# Reading an antibody interface with HypC, edit by edit

The target is hydrogenase maturation factor HypC: MCLAIPAEVTKLLPDEMAIVSIDGVSKEISVALIEDLAVGDYVIIHVGYALTKIDPEEARRTLELLRELSTEGQGAAS

The starting antibody Fv: VH: EVQLVQSGAEVKKPGSSVKVSCKASGGTFRNVLVSWVRQAPGQGLEWMGGIFADIGLINYAQKFQGRVTITADESTSTAYMELSSLRSEDTAVYYCARASLGEKPFALDSWGQGTLVTVSS VL: NFMLTQPHSVSESPGKTVTISCTRSSGSRISRNIYWYQQRPGSAPTTVIYRGDNRPSGVPDRFSGSIDSSSNSASLTISGLKTEDEADYYCQSIDSSRLAFVFGGGTKLTVL

Computed backbone of the complex, before any changes:
């Protein structure tokens, strides 16, 4: 199962590509589907595509949920 | 060659709700957007909302926000659209349509046969 | 939050070329997020163009798409018209701020 991952745009690249940061880890993705993207915007990524922009508060909430799920999974494995 | 098969036609009274199903055969809803699009008699296509079931991402057209609920069951490869507080202007053919992120990203290239919902008093 | 405007109808003779326009409302620029669908009477739509100018396999090469930034519009061009091309045609775009699909009003193509 793939989870909806919020990421911050850190650099715009040629050919409808961008560098995003996911919890401090950089990744190159396609932003071909996104209009009016700027550095500092947050996007939901899936299978190497930015799907949509999201506001920073929604991104923060999603990141908090993803951290909680990761922590619960680690605890549950004991 | 995924086929989308929708539930049958329904006749509803104003103020009631309808729930239309859309089952994929020959495929799954993984990495797939399922959109719901309606078409009133003699009118154009109108997007209602969509879901990426595998990541839980759901979006609704502003016009239908508060009246439409879109869900999916990955285990049965079935999506659902429920429209509440029906009015006569909700009489339409309701389509589900599938877009993958693969070769043709976001193209709605598989459509169900449509479900006629008639709202009459 | 934009609209797509299409002519209500167009007509042309077999063997000729027709162009159907799709104009995005002011306040935002048209992008390559443009899709074209053909709908024959009694049938669900089928994709004829995606991402502005790409044809799915099985779609004849007499169908082509284009984007004109200066007029803020997209076009579907059908050359060598055949009577089976008589259908309704819809353009569609995506409001990427909400992952919302936006359809044009549709164009009835008559082949006479």
């Amino acid at each position: 199962m793939c989870l909806a991952i919020p990421a911050e745009v850190t650099k715009l690249l040629p050919d409808e590509m961008a560098i995003v940061s996911i919890d401090g880890v950089s990744k190159e993705i396609s932003v071909a589907l996104i209009e009016d993207l700027a550095v500092g915007d947050y996007v939901i990524i899936h299978v190497g595509y930015a799907l949509t922009k999201i506001d920073p508060e929604e991104a923060r909430r999603t990141l908090e949920l993803l951290r909680e799920l990761s922590t619960e999974g680690q605890g549950a494995a004991s | 060659e995924v086929q989308l098969v929708q539930s049958g036609a329904e006749v509803k009274k104003p103020g009631s709700s309808v729930k239309v199903s859309c089952k994929a055969s020959g495929g799954t809803f993984r990495n797939v957007l399922v959109s719901w699009v309606r078409q009133a008699p003699g009118q154009g296509l109108e997007w209602m909302g969509g879901i990426f079931a595998d990541i839980g991402l759901i979006n609704y057209a502003q016009k239908f926000q508060g009246r439409v609920t879109i869900t999916a069951d990955e285990s049965t490869s079935t999506a659902y659209m429920e429209l509440s507080s029906l009015r006569s202007e909700d009489t339409a053919v309701y389509y589900c349509a599938r877009a993958s992120l693969g070769e043709k990203p976001f193209a709605l290239d598989s459509w169900g046969q449509g479900t006629l919902v008639t709202v009459s008093s | 939050n934009f609209m797509l405007t299409q002519p209500h109808s167009v007509s042309e003779s077999p063997g000729k070329t027709v162009t159907i326009s799709c104009t995005r409302s002011s306040g935002s620029r048209i992008s390559r997020n443009i899709y074209w669908y053909q709908q024959r009477p009694g049938s669900a739509p089928t994709t004829v163009i995606y991402r502005g100018d790409n044809r799915p396999s099985g779609v004849p090469d007499r169908f082509s798409g284009s984007i004109d930034s200066s007029s803020n519009s997209a076009s579907l061009t059908i050359s060598g018209l055949k009577t089976e091309d008589e259908a309704d045609y819809y353009c569609q775009s995506i409001d990427s701020s909400r992952l919302a699909f936006v359809f044009g009003g549709g164009t009835k193509l008559t082949v006479l």

The site on HypC combines strand residues His46, Tyr49, Leu51 and Thr52 with loops carrying hydrophobic Leu33 and Val47 and acidic Glu16 and Glu35. Antibody residues are marked VH or VL and numbered sequentially along each chain; unmarked residues are HypC's.

All structures and binding effects here are computed, not measured. Each candidate is compared with the parent sequence, the best design so far.

## VH p.Asp54Gly

Problem: VH Asp54, in CDR-H2, grazes Met1, Cys2 and His46. What's the verdict on glycine?

Solution: Unfavourable, with weaker predicted binding. No reliable pose emerges; glycine may loosen the loop.

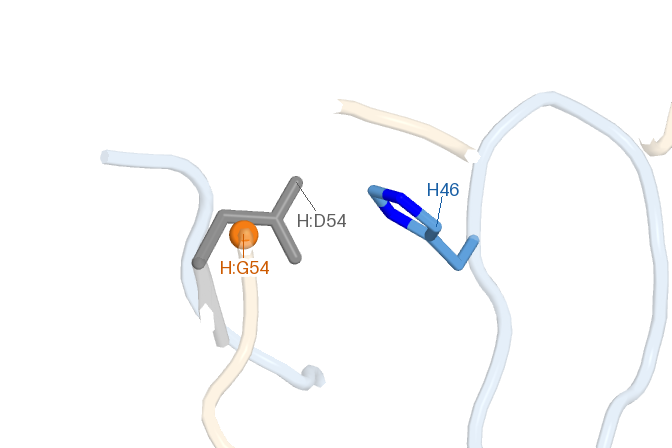
VH p.Asp54Gly near His46, with the old side chain gray, the new orange and the target blue. Here and below, any dashes link polar atoms that lie close in one sampled model; only those that persist from model to model count as bonds in the text.

## VL p.Leu99His

Problem: VL Leu99, in CDR-L3, rests against Thr52 and hydrogen-bonds to it through its own backbone. With histidine here, which way would binding move?

Solution: Probably nowhere; the prediction stays about flat. Histidine also touches and bonds to Thr52, perhaps an even trade, though VL Ser96 loses its backbone bond with Lys53. Leucine stays.

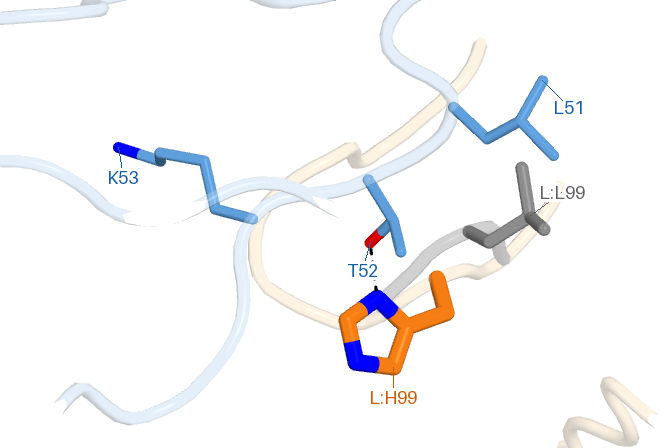
VL p.Leu99His beside Leu51, Thr52 and Lys53.

## VL p.Ser31Thr

Problem: VL Ser31, in CDR-L1, touches and hydrogen-bonds to Glu35. True or false: threonine changes binding very little.

Solution: True, as modelled. Threonine touches Glu35 without the bond, and VH Ile55 loses contact with Cys2, suggesting neither interaction is decisive. Serine stays.

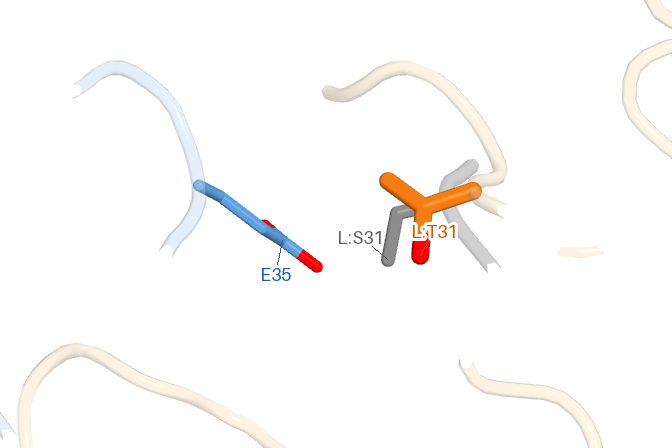
VL p.Ser31Thr beside Glu35.

## VL p.Ser96Val

Problem: VL Ser96, in CDR-L3, touches Ile34 and hydrogen-bonds to Glu35's backbone, while its own backbone bonds to Thr52 and Lys53. True or false: valine here would outperform the parent sequence.

Solution: False, it is predicted to underperform, with no dependable pose. Valine adds bulk and lacks the hydroxyl, probably a poor match for this polar niche.

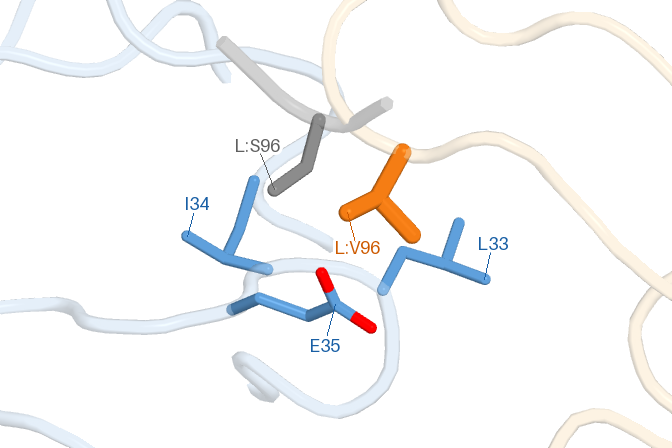
VL p.Ser96Val with Leu33, Ile34 and Glu35.

## VH p.Asn31Gly and VH p.Pro105Leu

Problem: VH Asn31, in CDR-H1, hydrogen-bonds to His46 and touches Val47. VH Pro105, in CDR-H3, lies against Tyr49. With glycine and leucine respectively, does the candidate bind less well?

Solution: No, it is predicted to bind better, and both edits carry forward. Glycine only skims His46 and Val47, leucine keeps the Tyr49 contact, and VH Asp54 settles against His46. VL Leu99 releases Thr52, and VL Ser96 loses its Lys53 bond. Leucine may suit the hydrophobic surface, or glycine may make room, but neither can be credited alone.

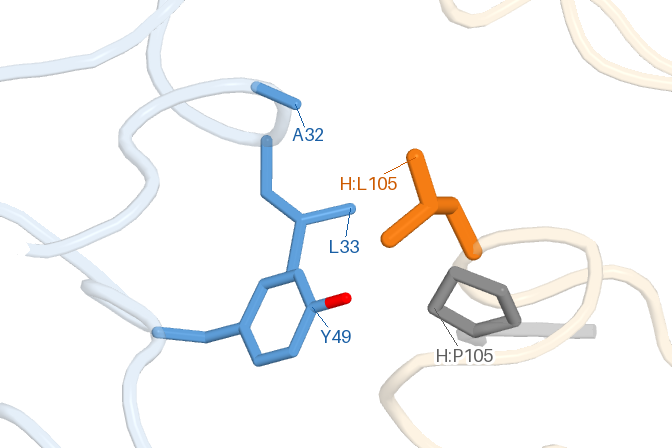
VH p.Pro105Leu with Ala32, Leu33 and Tyr49.

## VH p.Leu101Ser

Problem: VH Leu101, in CDR-H3, nestles among His46, Val47, Tyr49 and Leu51. Is serine a gain or a loss?

Solution: Seemingly a large loss in predicted binding, with no trustworthy pose. Small, polar serine probably leaves this hydrophobic patch unfilled.

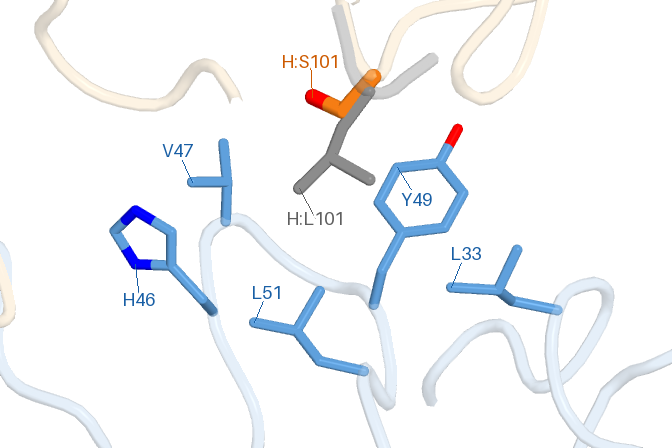
VH p.Leu101Ser among Leu33, His46, Val47, Tyr49 and Leu51.

## VH p.Leu57Ile and VL p.Asn33Trp

Problem: VH Leu57, in CDR-H2, brushes Leu51. VL Asn33, in CDR-L1, hydrogen-bonds to the backbone of HypC's Leu33. What's the verdict on isoleucine and tryptophan respectively?

Solution: Unfavourable, with far weaker predicted binding and no convincing pose. Tryptophan may crowd the site and forfeit the bond, but isoleucine could share the blame.

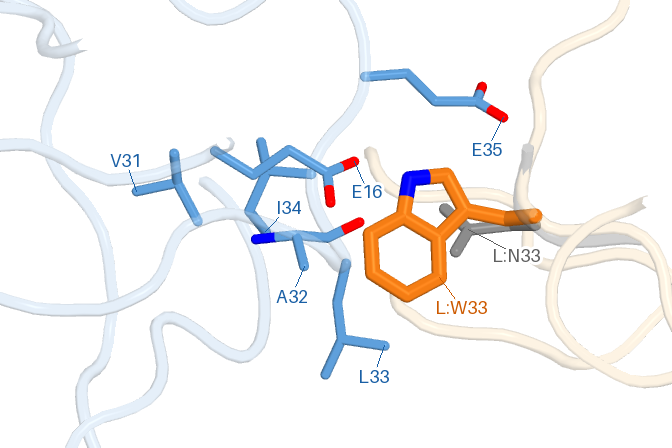
VL p.Asn33Trp laid onto the parent's pose, near Glu16, Ala32, Leu33 and Glu35.

## VH p.Gly102Tyr

Problem: The backbone of VH Gly102, in CDR-H3, hydrogen-bonds to Tyr49. If the parent sequence acquires tyrosine here, which way would binding move?

Solution: Upward, by prediction, so the edit is kept. Tyrosine leans on Val47, the Tyr49 bond disappears, and VL Ser96 regains its Lys53 bond. The ring plausibly covers hydrophobic surface that glycine cannot reach.

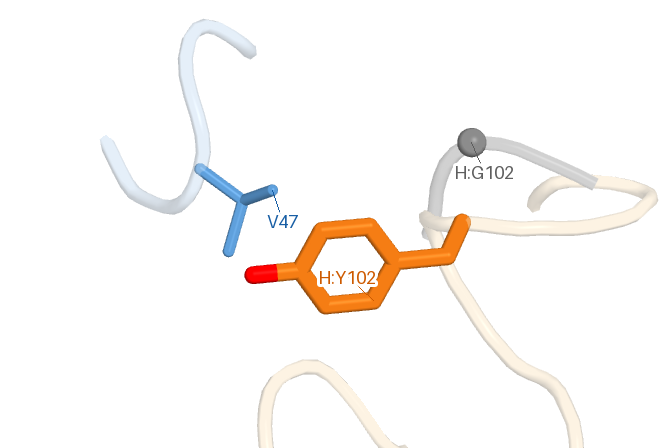
VH p.Gly102Tyr beside Val47, with the old binder laid onto the new pose.

## VH p.Leu105Trp and VL p.Arg32Tyr

Problem: VH Leu105 contacts Leu33 and Tyr49, while VL Arg32, in CDR-L1, forms a salt bridge with Glu16. True or false: tryptophan and tyrosine, respectively, change binding very little.

Solution: False; computed binding deteriorates sharply, leaving the pose uncertain. Tryptophan's bulk, the loss of arginine's charge, or both could be responsible.

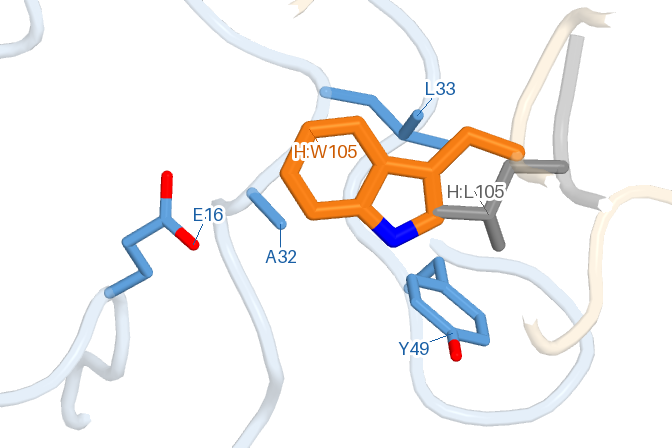
VH p.Leu105Trp laid onto the parent's pose, with Glu16, Ala32, Leu33 and Tyr49.

## VL p.Ser96Met

Problem: VL Ser96 touches Ile34 and bonds to Glu35, Thr52 and Lys53. True or false: methionine here would outperform the parent sequence.

Solution: False, it is expected to fall far short, and cannot be placed reliably. Like valine, methionine is larger and lacks a hydroxyl, suggesting this spot needs something small and polar.

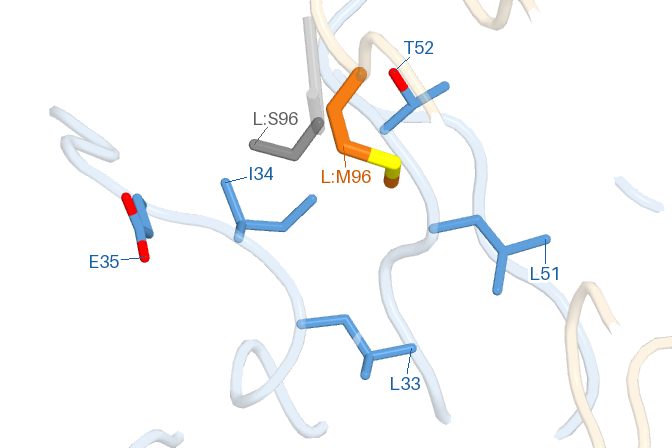
VL p.Ser96Met with Leu33, Ile34, Glu35, Leu51 and Thr52.

## VH p.Phe52Lys

Problem: VH Phe52, in CDR-H2, presses against His46 and Leu51. Does the lysine candidate bind less well?

Solution: Yes, far less well in the prediction, with no credible pose. A flexible, charged chain probably cannot reproduce the nonpolar ring's fit.

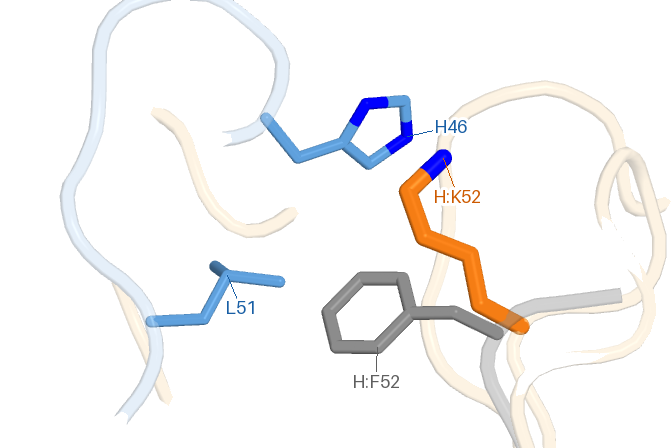
VH p.Phe52Lys laid onto the parent's pose, beside His46 and Leu51.

## VH p.Ile55Tyr

Problem: VH Ile55, in CDR-H2, sits against Cys2, Leu3, Ala4 and His46. Would you call tyrosine a gain or a loss?

Solution: Seemingly a heavy loss, as modelled. The pose is unresolved, but the ring may be too large for the space beside HypC's N-terminus.

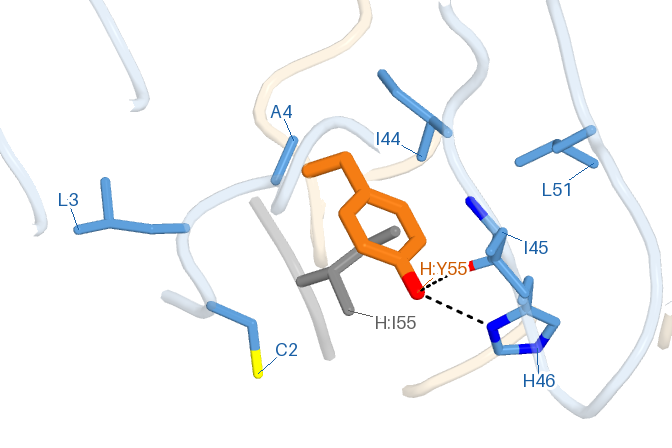
VH p.Ile55Tyr near Cys2, Leu3, Ala4 and His46.

## VH p.Asp109Ala and VL p.Arg29Ile

Problem: VH Asp109, in CDR-H3, makes no lasting target contact, and VL Arg29, in CDR-L1, just reaches Glu35. What's the verdict on alanine and isoleucine respectively?

Solution: Neutral. Predicted binding is about unchanged, and neither edit is kept. Neither new residue steadily engages HypC. VL Ile30 now touches Glu35 and VL Arg32 bonds to the Ala32 and Ile34 backbones, while VL Ser31 releases Glu35 and VL Asn33 loses its Leu33 bond. These shifts may cancel out.

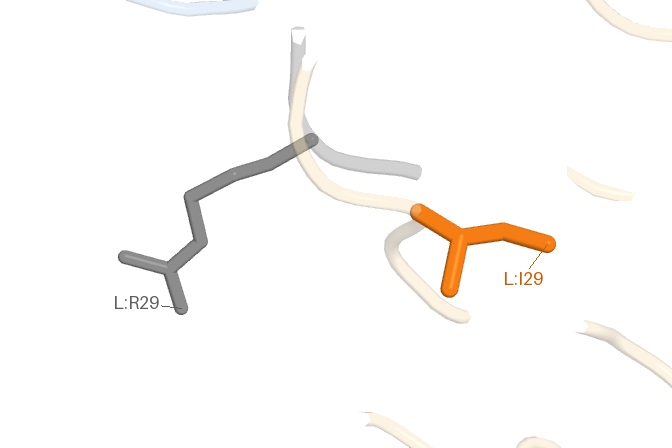
VL p.Arg29Ile, with no target residue close enough to draw.

## VH p.Phe52Tyr

Problem: VH Phe52 still meets His46 and Leu51. If it becomes tyrosine, adding just a hydroxyl, which way would binding move?

Solution: Steeply downward, the prediction says, with no reliable pose. Together with lysine, this suggests a snug spot that tolerates polar groups poorly.

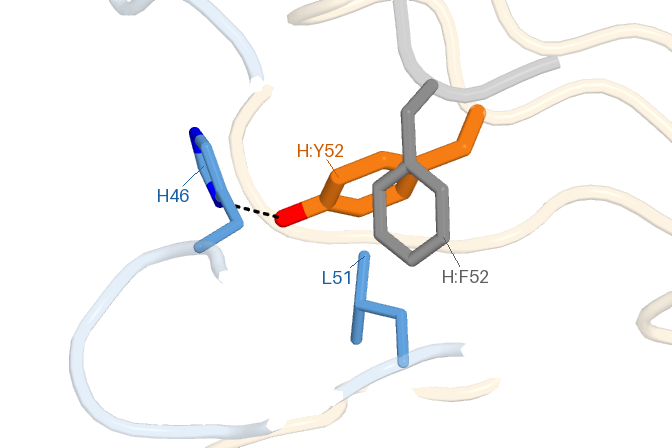
VH p.Phe52Tyr beside His46 and Leu51.

## VH p.Phe106Leu

Problem: VH Phe106, in CDR-H3, rests on Leu33. True or false: leucine changes binding very little.

Solution: False; predicted binding improves, and the edit is kept. Leucine also touches Leu33, while VH Ile55 loses contact with Ala4. The contacts don't explain the gain.

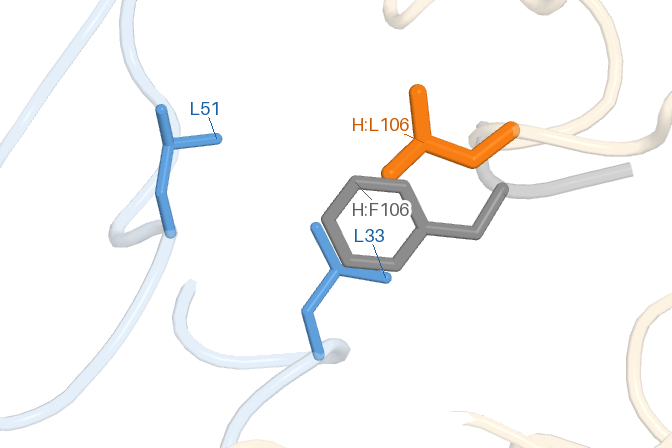
VH p.Phe106Leu with Leu33 and Leu51.

## What HypC wants from a binder

The best design combines VH p.Asn31Gly, p.Gly102Tyr, p.Pro105Leu and p.Phe106Leu: VH: EVQLVQSGAEVKKPGSSVKVSCKASGGTFRGVLVSWVRQAPGQGLEWMGGIFADIGLINYAQKFQGRVTITADESTSTAYMELSSLRSEDTAVYYCARASLYEKLLALDSWGQGTLVTVSS VL: NFMLTQPHSVSESPGKTVTISCTRSSGSRISRNIYWYQQRPGSAPTTVIYRGDNRPSGVPDRFSGSIDSSSNSASLTISGLKTEDEADYYCQSIDSSRLAFVFGGGTKLTVL

It is predicted to bind far better than the start, with moderate confidence in its modelled interface.

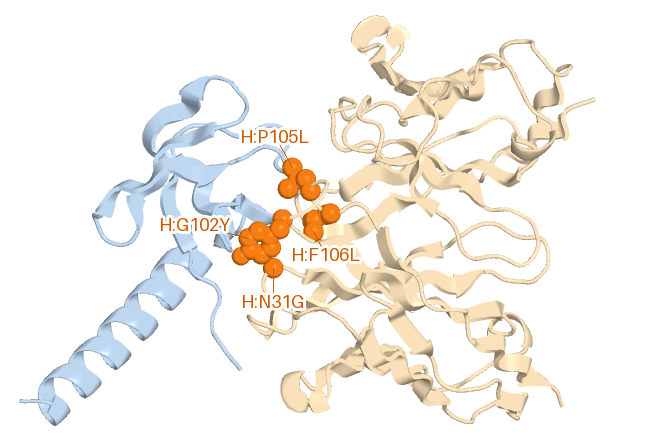
The final complex, with HypC pale blue, the antibody pale orange and side chains that differ from the start as orange spheres.

The predictions favour a hydrophobic centre: VH Phe52 and VH Leu101 against His46 and Leu51, with aliphatic VH Ile55 beside His46. Around it, they favour aromatic VH Tyr102 on Val47, VH Leu106 on Leu33, and VH Asp54, which now hydrogen-bonds to His46. VH Leu105 spans Leu33 and Tyr49, though its benefit is seen only alongside VH Gly31.

The light chain supplies polar contacts. Small VL Ser96 and VL Asn33 bond to HypC's backbone, while VL Arg24 and VL Arg51 pair with Glu35 and Glu16 respectively, though neither arginine is varied.

The predictions argue against polar replacements at VH 52 or VH 101, glycine at VH 54, a bulky ring at VH 55, and larger nonpolar side chains at VL 96. Tryptophan at VH 105 or VL 33 is also suspect, though each appears only with a second edit.